User: The face of TfoX N-terminal domain-containing protein, from Actinomycetes, sets a mixed problem: greasy strands rich in methionine lie beside exposed arginines and a glutamate. A binder has to bury oil and answer charge within a few residues of each other. Here are the two chains.
Target: MPLTPEQSAVIRRVRSALPPGAAVREVSMFGSRAVMLEERMLVAAGKDGSLLVRVDPARGAQLCARPGAAPAVMGTGRPMGTGWITVEPAALAAEEDLAGWLEEALAFHAGSG
Starting binder, 69 residues: NEQAGMVMLRAFLEMVEGMGESAKMRAFREELLEEFRRDLEEAGISPEVVREVMQLARARVAELVRENQ

The predicted pose of the binder on its target:
């Protein structure tokens, strides 16, 4: 299935925020488009342009309280574990908001290696 | 190719690990595994590699479920 315009747009913004030469690969899975950094998942773009972000579980409750953020769900609406957050497209509109969420993902990604 | 299939497997397992208690439901696990198979095929992964990756996926999902008991 081709990417939606919303997925393509948010993926471009994510890739632009990463260092040049970073080992990045995209994979499509479960209707989303995952951005893999160094062979591990960083974020995934939903069909509507939302982002699935993996964060430090200790920060999960605080981050879920932000406008447009919610605990991620999968399949029939079952929640994913602590530290998985879905951010709606409206909450990503400003470049600094996207950068902030990406910073959270990068911090978790770096600490999990 | 084989490397691409393994990258997809890694992403799949990270997401399954995040599902915690939901992954204990057999029907849900089978749905995820079948959808993962389709994702591999749509990515152009060869049938032989899909079979191998799916064998690993099933084994690792079963292991993750037991570890979270």
């Amino acid at each position: 299935m081709p990417l939606t315009p919303e997925q393509s747009a948010v993926i471009r913004r994510v890739r632009s925020a990463l260092p040049p030469g970073a080992a990045v690969r995209e994979v499509s899975m479960f209707g989303s488009r995952a951005v893999m950094l160094e062979e591990r998942m960083l974020v995934a773009a939903g069909k509507d342009g939302s982002l699935l972000v993996r964060v430090d579980p200790a920060r999960g409750a605080q981050l879920c309280a932000r406008p447009g953020a919610a605990p991620a769900v999968m399949g029939t609406g079952r929640p994913m574990g602590t530290g998985w957050i879905t951010v709606e497209p409206a909450a990503l509109a400003a470049e600094e908001d996207l950068a902030g969420w990406l910073e959270e993902a990068l911090a978790f990604h770096a600490g999990s290696g | 190719n084989e490397q691409a299939g393994m990258v997809m497997l890694r992403a799949f397992l990270e997401m399954v690990e995040g599902m915690g208690e939901s992954a204990k439901m057999r029907a849900f696990r089978e749905e995820l595994l079948e959808e993962f198979r389709r994702d591999l095929e749509e990515a152009g992964i060869s049938p032989e590699v899909v079979r191998e990756v799916m064998q690993l996926a099933r084994a690792r999902v079963a292991e993750l479920v037991r570890e979270n008991q």
What holds the starting complex together?

Expert: The labels here come from modelled interface scores, not measured affinities, and the structures are computed too. In the model, helix 1 of the binder lies along target strands, with Val7, Ala11, Phe12 and Met15 on greasy residues and Arg10 and Glu14 on polar ones. Helix 2 covers target Phe30 and Met29, and the loop between the helices sits near target Arg78 and Gly81. This design is the first baseline.

User: Round one is Glu14→His / Leu32→Gln / Glu35→Ile. True or false: it would boost the binder's affinity for the target?

Expert: False; predicted affinity drops sharply, and the baseline stays. In helix 1, binder Glu14 forms a salt bridge with target Arg54, and its side chain hydrogen-bonds to the backbone of target Met41. In helix 2, Leu32 and Glu35 both rest on target Phe30. The variant's pose is too uncertain to show new contacts. Histidine lacks glutamate's full negative charge, which probably costs the Arg54 pairing, though the three changes can't be separated.

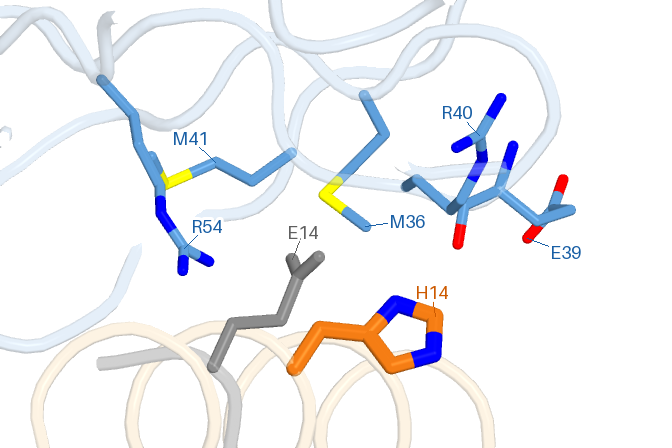
Glu14→His, with the old side chain in gray, the new one in orange, and target residues including Met41 and Arg54 in blue. Each close-up shows one of several predicted models, with close polar atoms joined by dashes; the discussion ignores those that don't recur across predictions.

User: From the same baseline, evaluate Phe28→Tyr in helix 2: better binder, worse binder, or equivalent?

Expert: Equivalent, by prediction, so the baseline is unchanged. Binder Phe28 sits on target Met74; Tyr28 sits on target Arg78 and Pro79 instead. Around it, binder Glu31 and Glu35 gain salt bridges with Arg78 and Leu32 touches it, while Ser22 and Met25 let go of it. The likeliest reading is a trade, with new contacts offsetting lost ones.

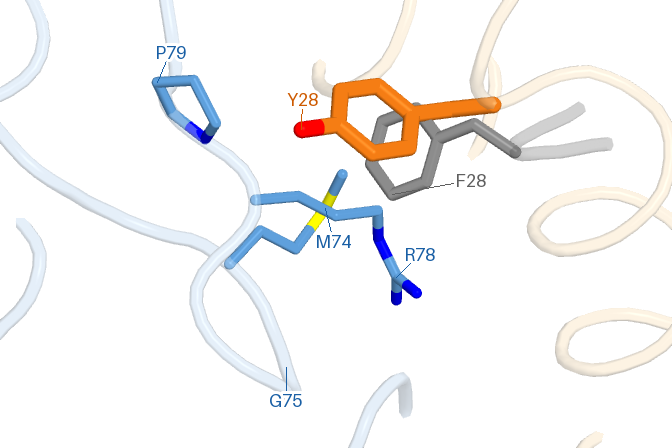
Phe28→Tyr, near target Met74, Arg78 and Pro79.

User: Next, Leu32→Trp / Glu35→Leu / Glu42→Met, all in helix 2. In terms of binding, is the variant an improvement or a regression over the baseline?

Expert: A regression, and a large one in the predictions; the baseline holds. Binder Leu32 and Glu35 lie against target Phe30, and Glu42 only grazes target Met1. The model doesn't settle on a reliable arrangement for the variant. Tryptophan is much bulkier than leucine and may crowd the space over Phe30, but that is a guess about one change of three.

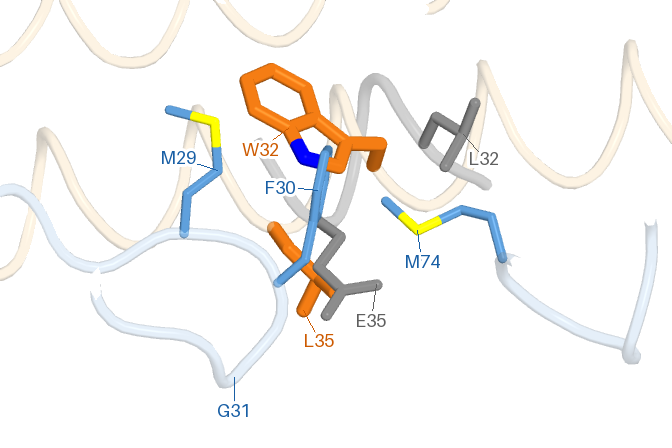
Glu35→Leu and Leu32→Trp, near target Met29, Phe30 and Met74.

User: True or false: Ala4→Asp / Gly18→Leu / Asp39→Val would boost affinity?

Expert: False; predicted affinity goes down, by a wide margin, and the baseline stays. Binder Ala4, in helix 1, has only a slight contact with target Arg25. Gly18, in the loop, pairs backbone to backbone with target Gly81. Asp39, in helix 2, rests on target Met29, and its side chain hydrogen-bonds to the backbone of Phe30. New contacts can't be read with confidence. Valine's side chain can't form a hydrogen bond, so that link is presumably gone.

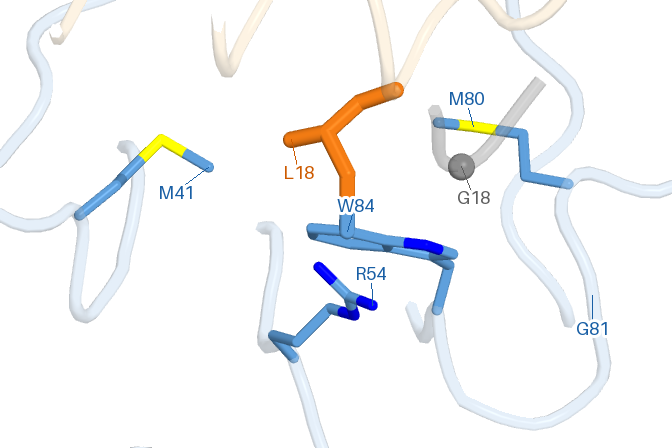
Gly18→Leu, near target Met41, Met80 and Gly81.

User: Evaluate Phe12→Tyr / Phe28→Leu / Leu32→Phe: better, worse, or equivalent?

Expert: A worse binder, by prediction, so nothing is carried forward. Binder Phe12, in helix 1, covers target Met29 and Phe30; in helix 2, Phe28 meets Met74 and Leu32 meets Phe30. The variant's own contacts are unclear. Tyr12 would bring a polar hydroxyl to a greasy patch, a possible cost, but the blame can't be assigned to one change.

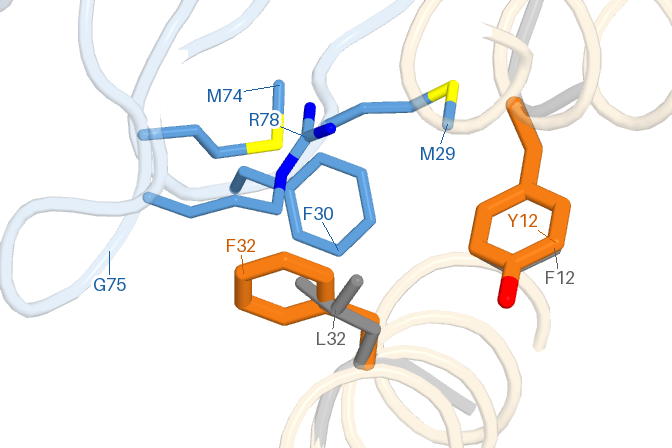
Leu32→Phe and Phe12→Tyr, near target Met29, Phe30 and Met74.

User: And Ala11→Val / Ser22→Met / Glu35→Phe: improvement or regression?

Expert: A regression in the predictions, and the baseline stands. Binder Ala11, in helix 1, sits against target Met29 and Met36. Ser22, in the loop, touches Arg78, and Glu35, in helix 2, touches Phe30. No dependable pose shows what replaces these contacts. Valine is larger than alanine, so position 11 may have little room to spare, though the other two changes could matter as much.

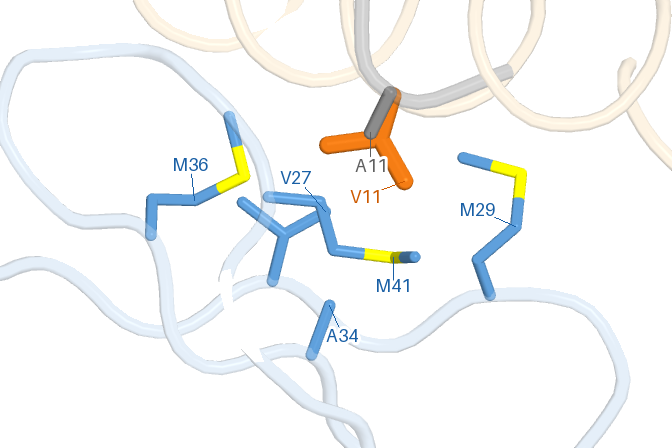
Ala11→Val, near target Val27, Met29 and Met36.

User: True or false: Phe12→Tyr / Glu14→Asp / Asp39→Glu would boost affinity? Both acids stay acids.

Expert: False; predicted affinity falls steeply, and the baseline is kept. Before the change, binder Phe12 covers target Met29 and Phe30, Glu14 reaches Arg54 and the backbone of Met41, and Asp39 reaches the backbone of Phe30. The new contacts are uncertain. Charge is preserved, but Asp14 is shorter and Glu39 longer than what they replace, so reach may matter as well as charge.

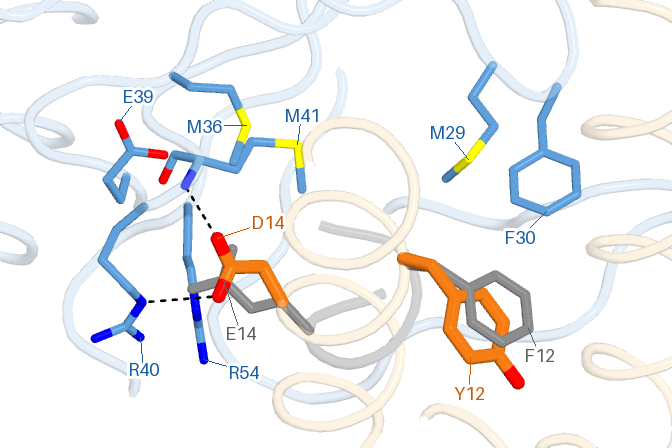
Glu14→Asp and Phe12→Tyr, near target Met29, Phe30, Met41 and Arg54.

User: Evaluate Met25→Val / Glu35→Lys / Asp39→Lys, one change in the loop and two in helix 2.

Expert: A much worse binder, as computed; the baseline remains. Binder Met25 rests on target Arg78, Glu35 on Phe30, and Asp39 on Met29 with its hydrogen bond to the Phe30 backbone. The variant isn't placed reliably. Lysine is longer than aspartate and opposite in charge, so it is probably a poor stand-in at 39, but the trio was tested only together.

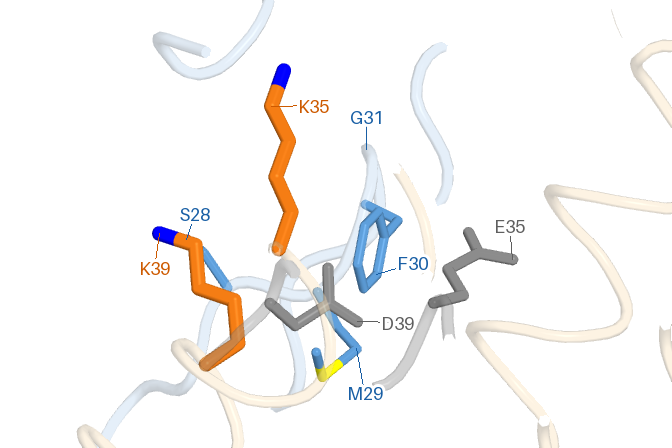
Asp39→Lys and Glu35→Lys, near target Met29 and Phe30.

User: Arg10→Asp / Ala11→Phe / Asp39→Pro: improvement or regression?

Expert: A regression, predicted to be large, so the baseline doesn't move. In helix 1, binder Arg10 lies on target Glu39 and hydrogen-bonds to its backbone, while Ala11 sits on Met29 and Met36. Binder Asp39 holds the Phe30 backbone. The replacements can't be located with confidence. Asp10 would place a negative charge near the negative Glu39 of the target, a likely repulsion, though not the only suspect.

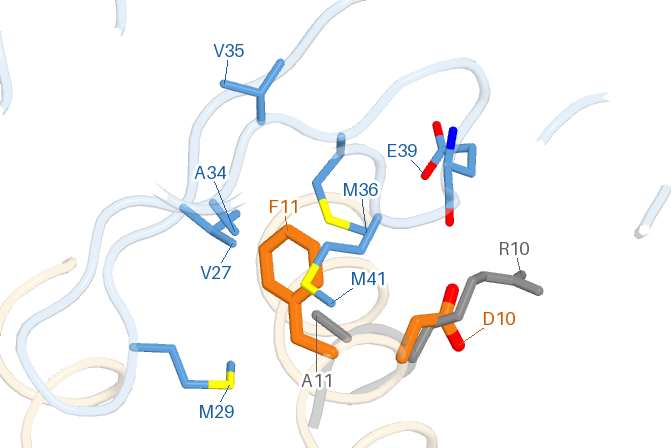
Ala11→Phe and Arg10→Asp, near target Met29, Met36 and Glu39.

User: True or false: Glu2→Arg / Val7→Leu / Phe28→Tyr would boost affinity?

Expert: True; predicted affinity goes up, and all three changes enter the new baseline. Residue 2, in helix 1, has no steady target contact before or after. Val7 touches target Arg25 and Met36; Leu7 keeps both and adds Val27 and Glu39. Tyr28 moves from Met74 to Arg78, where binder Glu35 gains a salt bridge as Ser22 and Met25 let go. Glu14 also gains Met41, and Met15 gains Met74. Phe28→Tyr alone came out level, so the gain probably needs Leu7, Arg2 or the combination; leucine's extra greasy bulk is a plausible contributor.

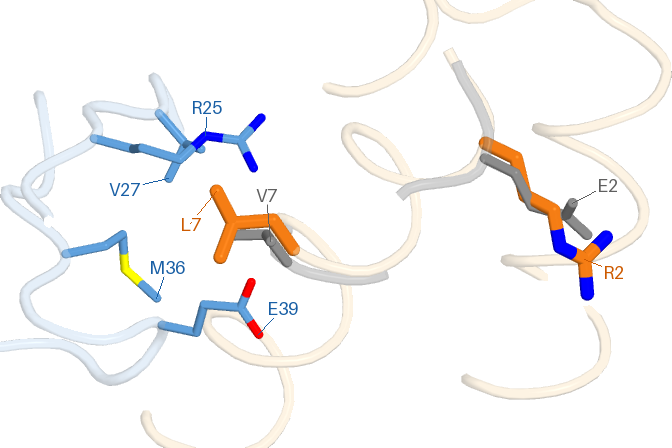
Val7→Leu and Glu2→Arg, near target Arg25, Val27, Met36 and Glu39.

User: On that new baseline, evaluate Leu7→Ile / Arg10→Tyr / Ala11→Asn, all in helix 1.

Expert: A far worse binder, by prediction, and the changes are dropped. Binder Leu7 spans target Arg25, Val27, Met36 and Glu39; Arg10 now has a salt bridge with Glu39; Ala11 sits on Met29 and Met36. What follows the change is unclear. Tyrosine carries no positive charge, so the Glu39 salt bridge is presumably lost, but its share of the drop is unknown.

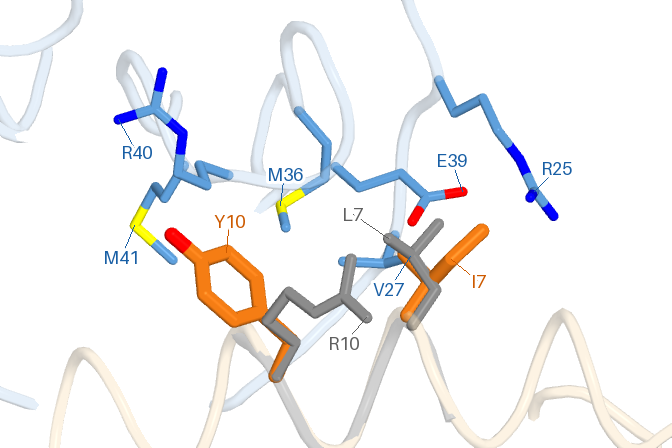
Leu7→Ile and Arg10→Tyr, near target Arg25, Val27, Met36 and Glu39.

User: Leu7→Met / Glu14→Val / Phe36→Tyr: improvement or regression?

Expert: A regression, again a large one in the predictions; the baseline is untouched. Besides Leu7's four contacts, the baseline has binder Glu14 on target Arg40 and Met41, bonded to the Met41 backbone and paired with Arg54. Phe36, in helix 2, rests on Met29. No trustworthy new contacts emerge. Valine is uncharged and can't pair with Arg54, which probably hurts, whatever the other two changes do.

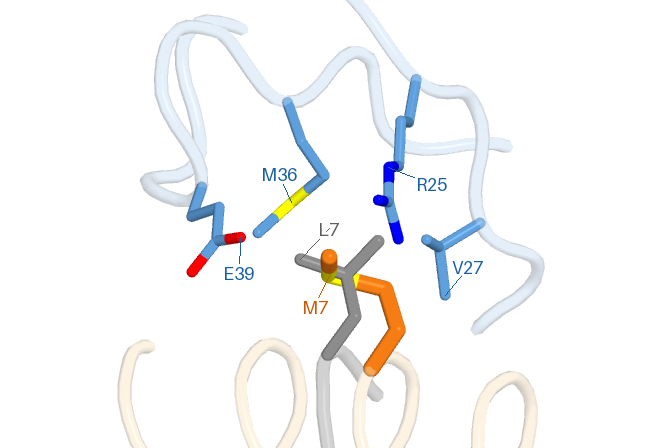
Leu7→Met, near target Arg25, Val27, Met36 and Glu39.

User: True or false: Ala4→Ser / Ala11→Glu / Asp39→Glu would boost affinity?

Expert: False; predicted affinity drops sharply, and the baseline stays. Here the new pose is readable, and it has shifted. Binder Ser4 loses the faint touch on target Arg25. Glu11 leaves Met29 and Met36 and only skims Val27 and Ser28, while Leu7 loses Arg25, Val27 and Met36. Glu39 of the binder still bonds to the Phe30 backbone. Some contacts appear: Glu14 meets Val27, and the backbones of Gly18 and Met19 hydrogen-bond to Met41 and Arg54. A charged Glu11 is probably ill-suited to the methionines that Ala11 covered.

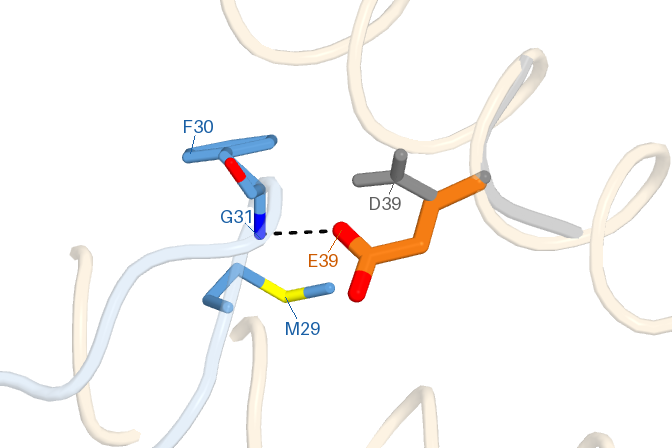
Asp39→Glu, near target Met29, Phe30 and Gly31.

User: Evaluate Leu7→Tyr by itself.

Expert: A worse binder, by prediction, so Leu7 stays in the baseline. Tyr7 touches the same four target residues, Arg25, Val27, Met36 and Glu39, and the only listed loss is binder Glu14's contact with Met41. Tyrosine's larger, more polar side chain may suit this spot less well, but the contacts alone don't account for the drop.

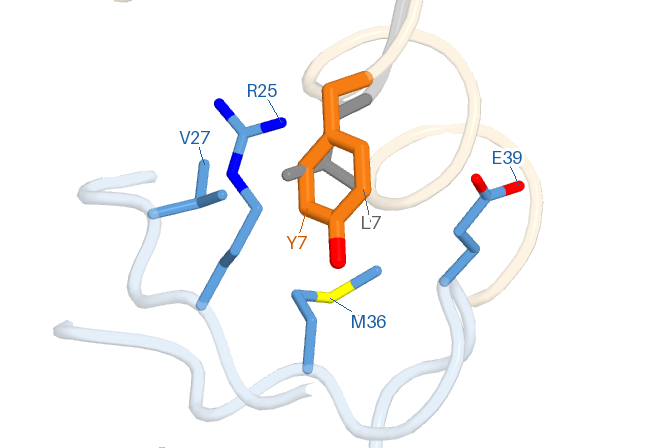
Leu7→Tyr, near target Arg25, Val27, Met36 and Glu39.

User: What about Asn1→Ser, at the binder's first residue: improvement or regression?

Expert: An improvement, as predicted, and Ser1 joins the baseline. Neither asparagine nor serine has a steady contact with the target, and no other contact changes. The interface gives no explanation for the gain.

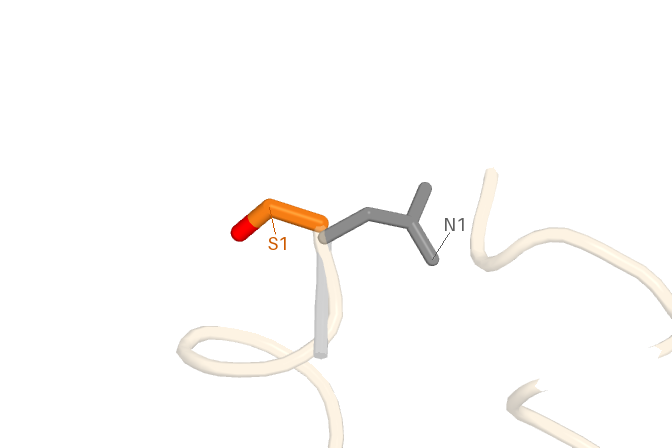
Asn1→Ser, with no target residue close enough to be drawn.

User: True or false: Arg2→Pro / Glu35→Arg / Val49→Glu would boost affinity?

Expert: False; predicted affinity stays about level, and the baseline is kept. Residues 2 and 49, in helices 1 and 3, lack steady target contacts in either version. At 35, arginine still rests on target Phe30 but gives up glutamate's salt bridge with Arg78, as expected when two positive charges meet. Binder Leu32 also loses Phe30, while Ser1 gains a hydrogen bond to Arg25, which may help offset the losses.

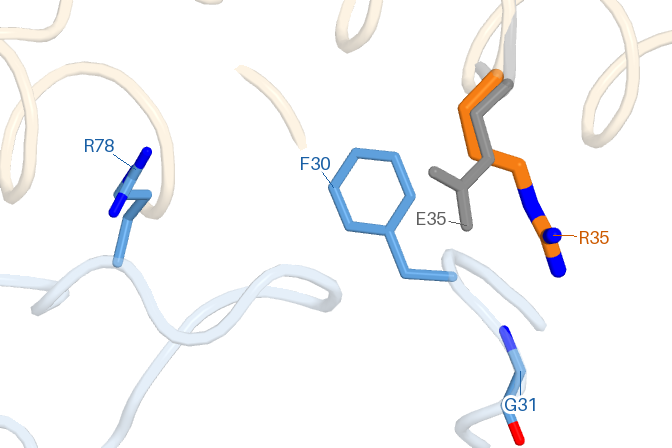
Glu35→Arg, near target Phe30, Gly31 and Arg78.

User: Evaluate Ala4→Pro / Ser22→Glu / Met25→Asp.

Expert: A far better binder, by prediction, and all three changes are carried forward. Pro4 touches target Arg25 as faintly as Ala4 did. In the loop, Ser22 and Met25 have no steady contact in the baseline. Glu22 now lies on Arg78 and Pro79 and forms a salt bridge with Arg78, and Asp25 forms another. Binder Met19 loses Met74 and Arg78. Two negative charges beside a positive one plausibly drive the gain, though Pro4's share isn't isolated.

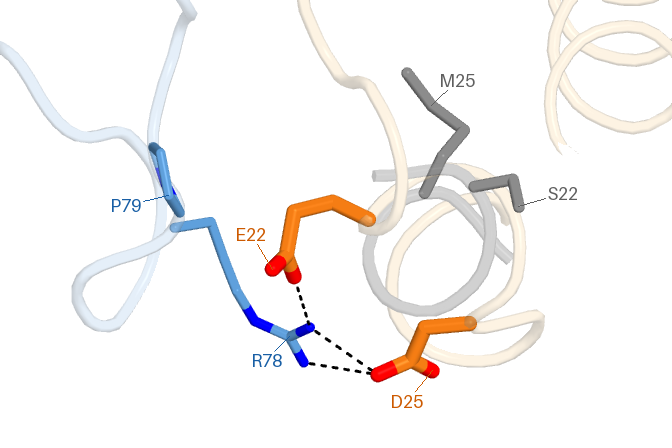
Ser22→Glu and Met25→Asp, near target Arg78 and Pro79.

User: Which design is the overall best, and what does this target want from a binder?

Expert: The overall best is the design from that round, predicted to be far better than the start. It carries Asn1→Ser / Glu2→Arg / Ala4→Pro / Val7→Leu / Ser22→Glu / Met25→Asp / Phe28→Tyr.
Final binder: SRQPGMLMLRAFLEMVEGMGEEAKDRAYREELLEEFRRDLEEAGISPEVVREVMQLARARVAELVRENQ

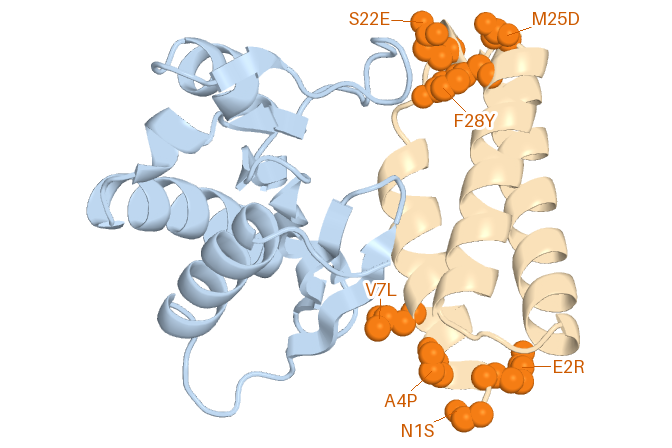
The whole final complex, target in pale blue and binder in pale orange, with side chains that differ from the start as orange spheres.

On helix 1, the predictions favor leucine at 7, over target Val27 and Met36; tyrosine alone does worse, and isoleucine and methionine appear only in losing groups. They favor small alanine at 11 and phenylalanine at 12 against the methionines, arginine at 10 facing Glu39, and glutamate at 14 facing Arg54. On helix 2, they favor leucine at 32 and phenylalanine at 36 on the greasy patch, and aspartate at 39 for the Phe30 backbone. Nearly all the alternatives at these positions were tested in groups, so each preference is suggestive rather than proven.

Near target Arg78, acids at 22 and 25 look most useful. Tyrosine at 28 is tolerated, and 35 is less clear: arginine came out level in its group, while greasy residues and lysine sat in losing ones. What the predictions advise against is bulk or charge at 11, a negative charge at 10, and losing or resizing the acids at 14 and 39.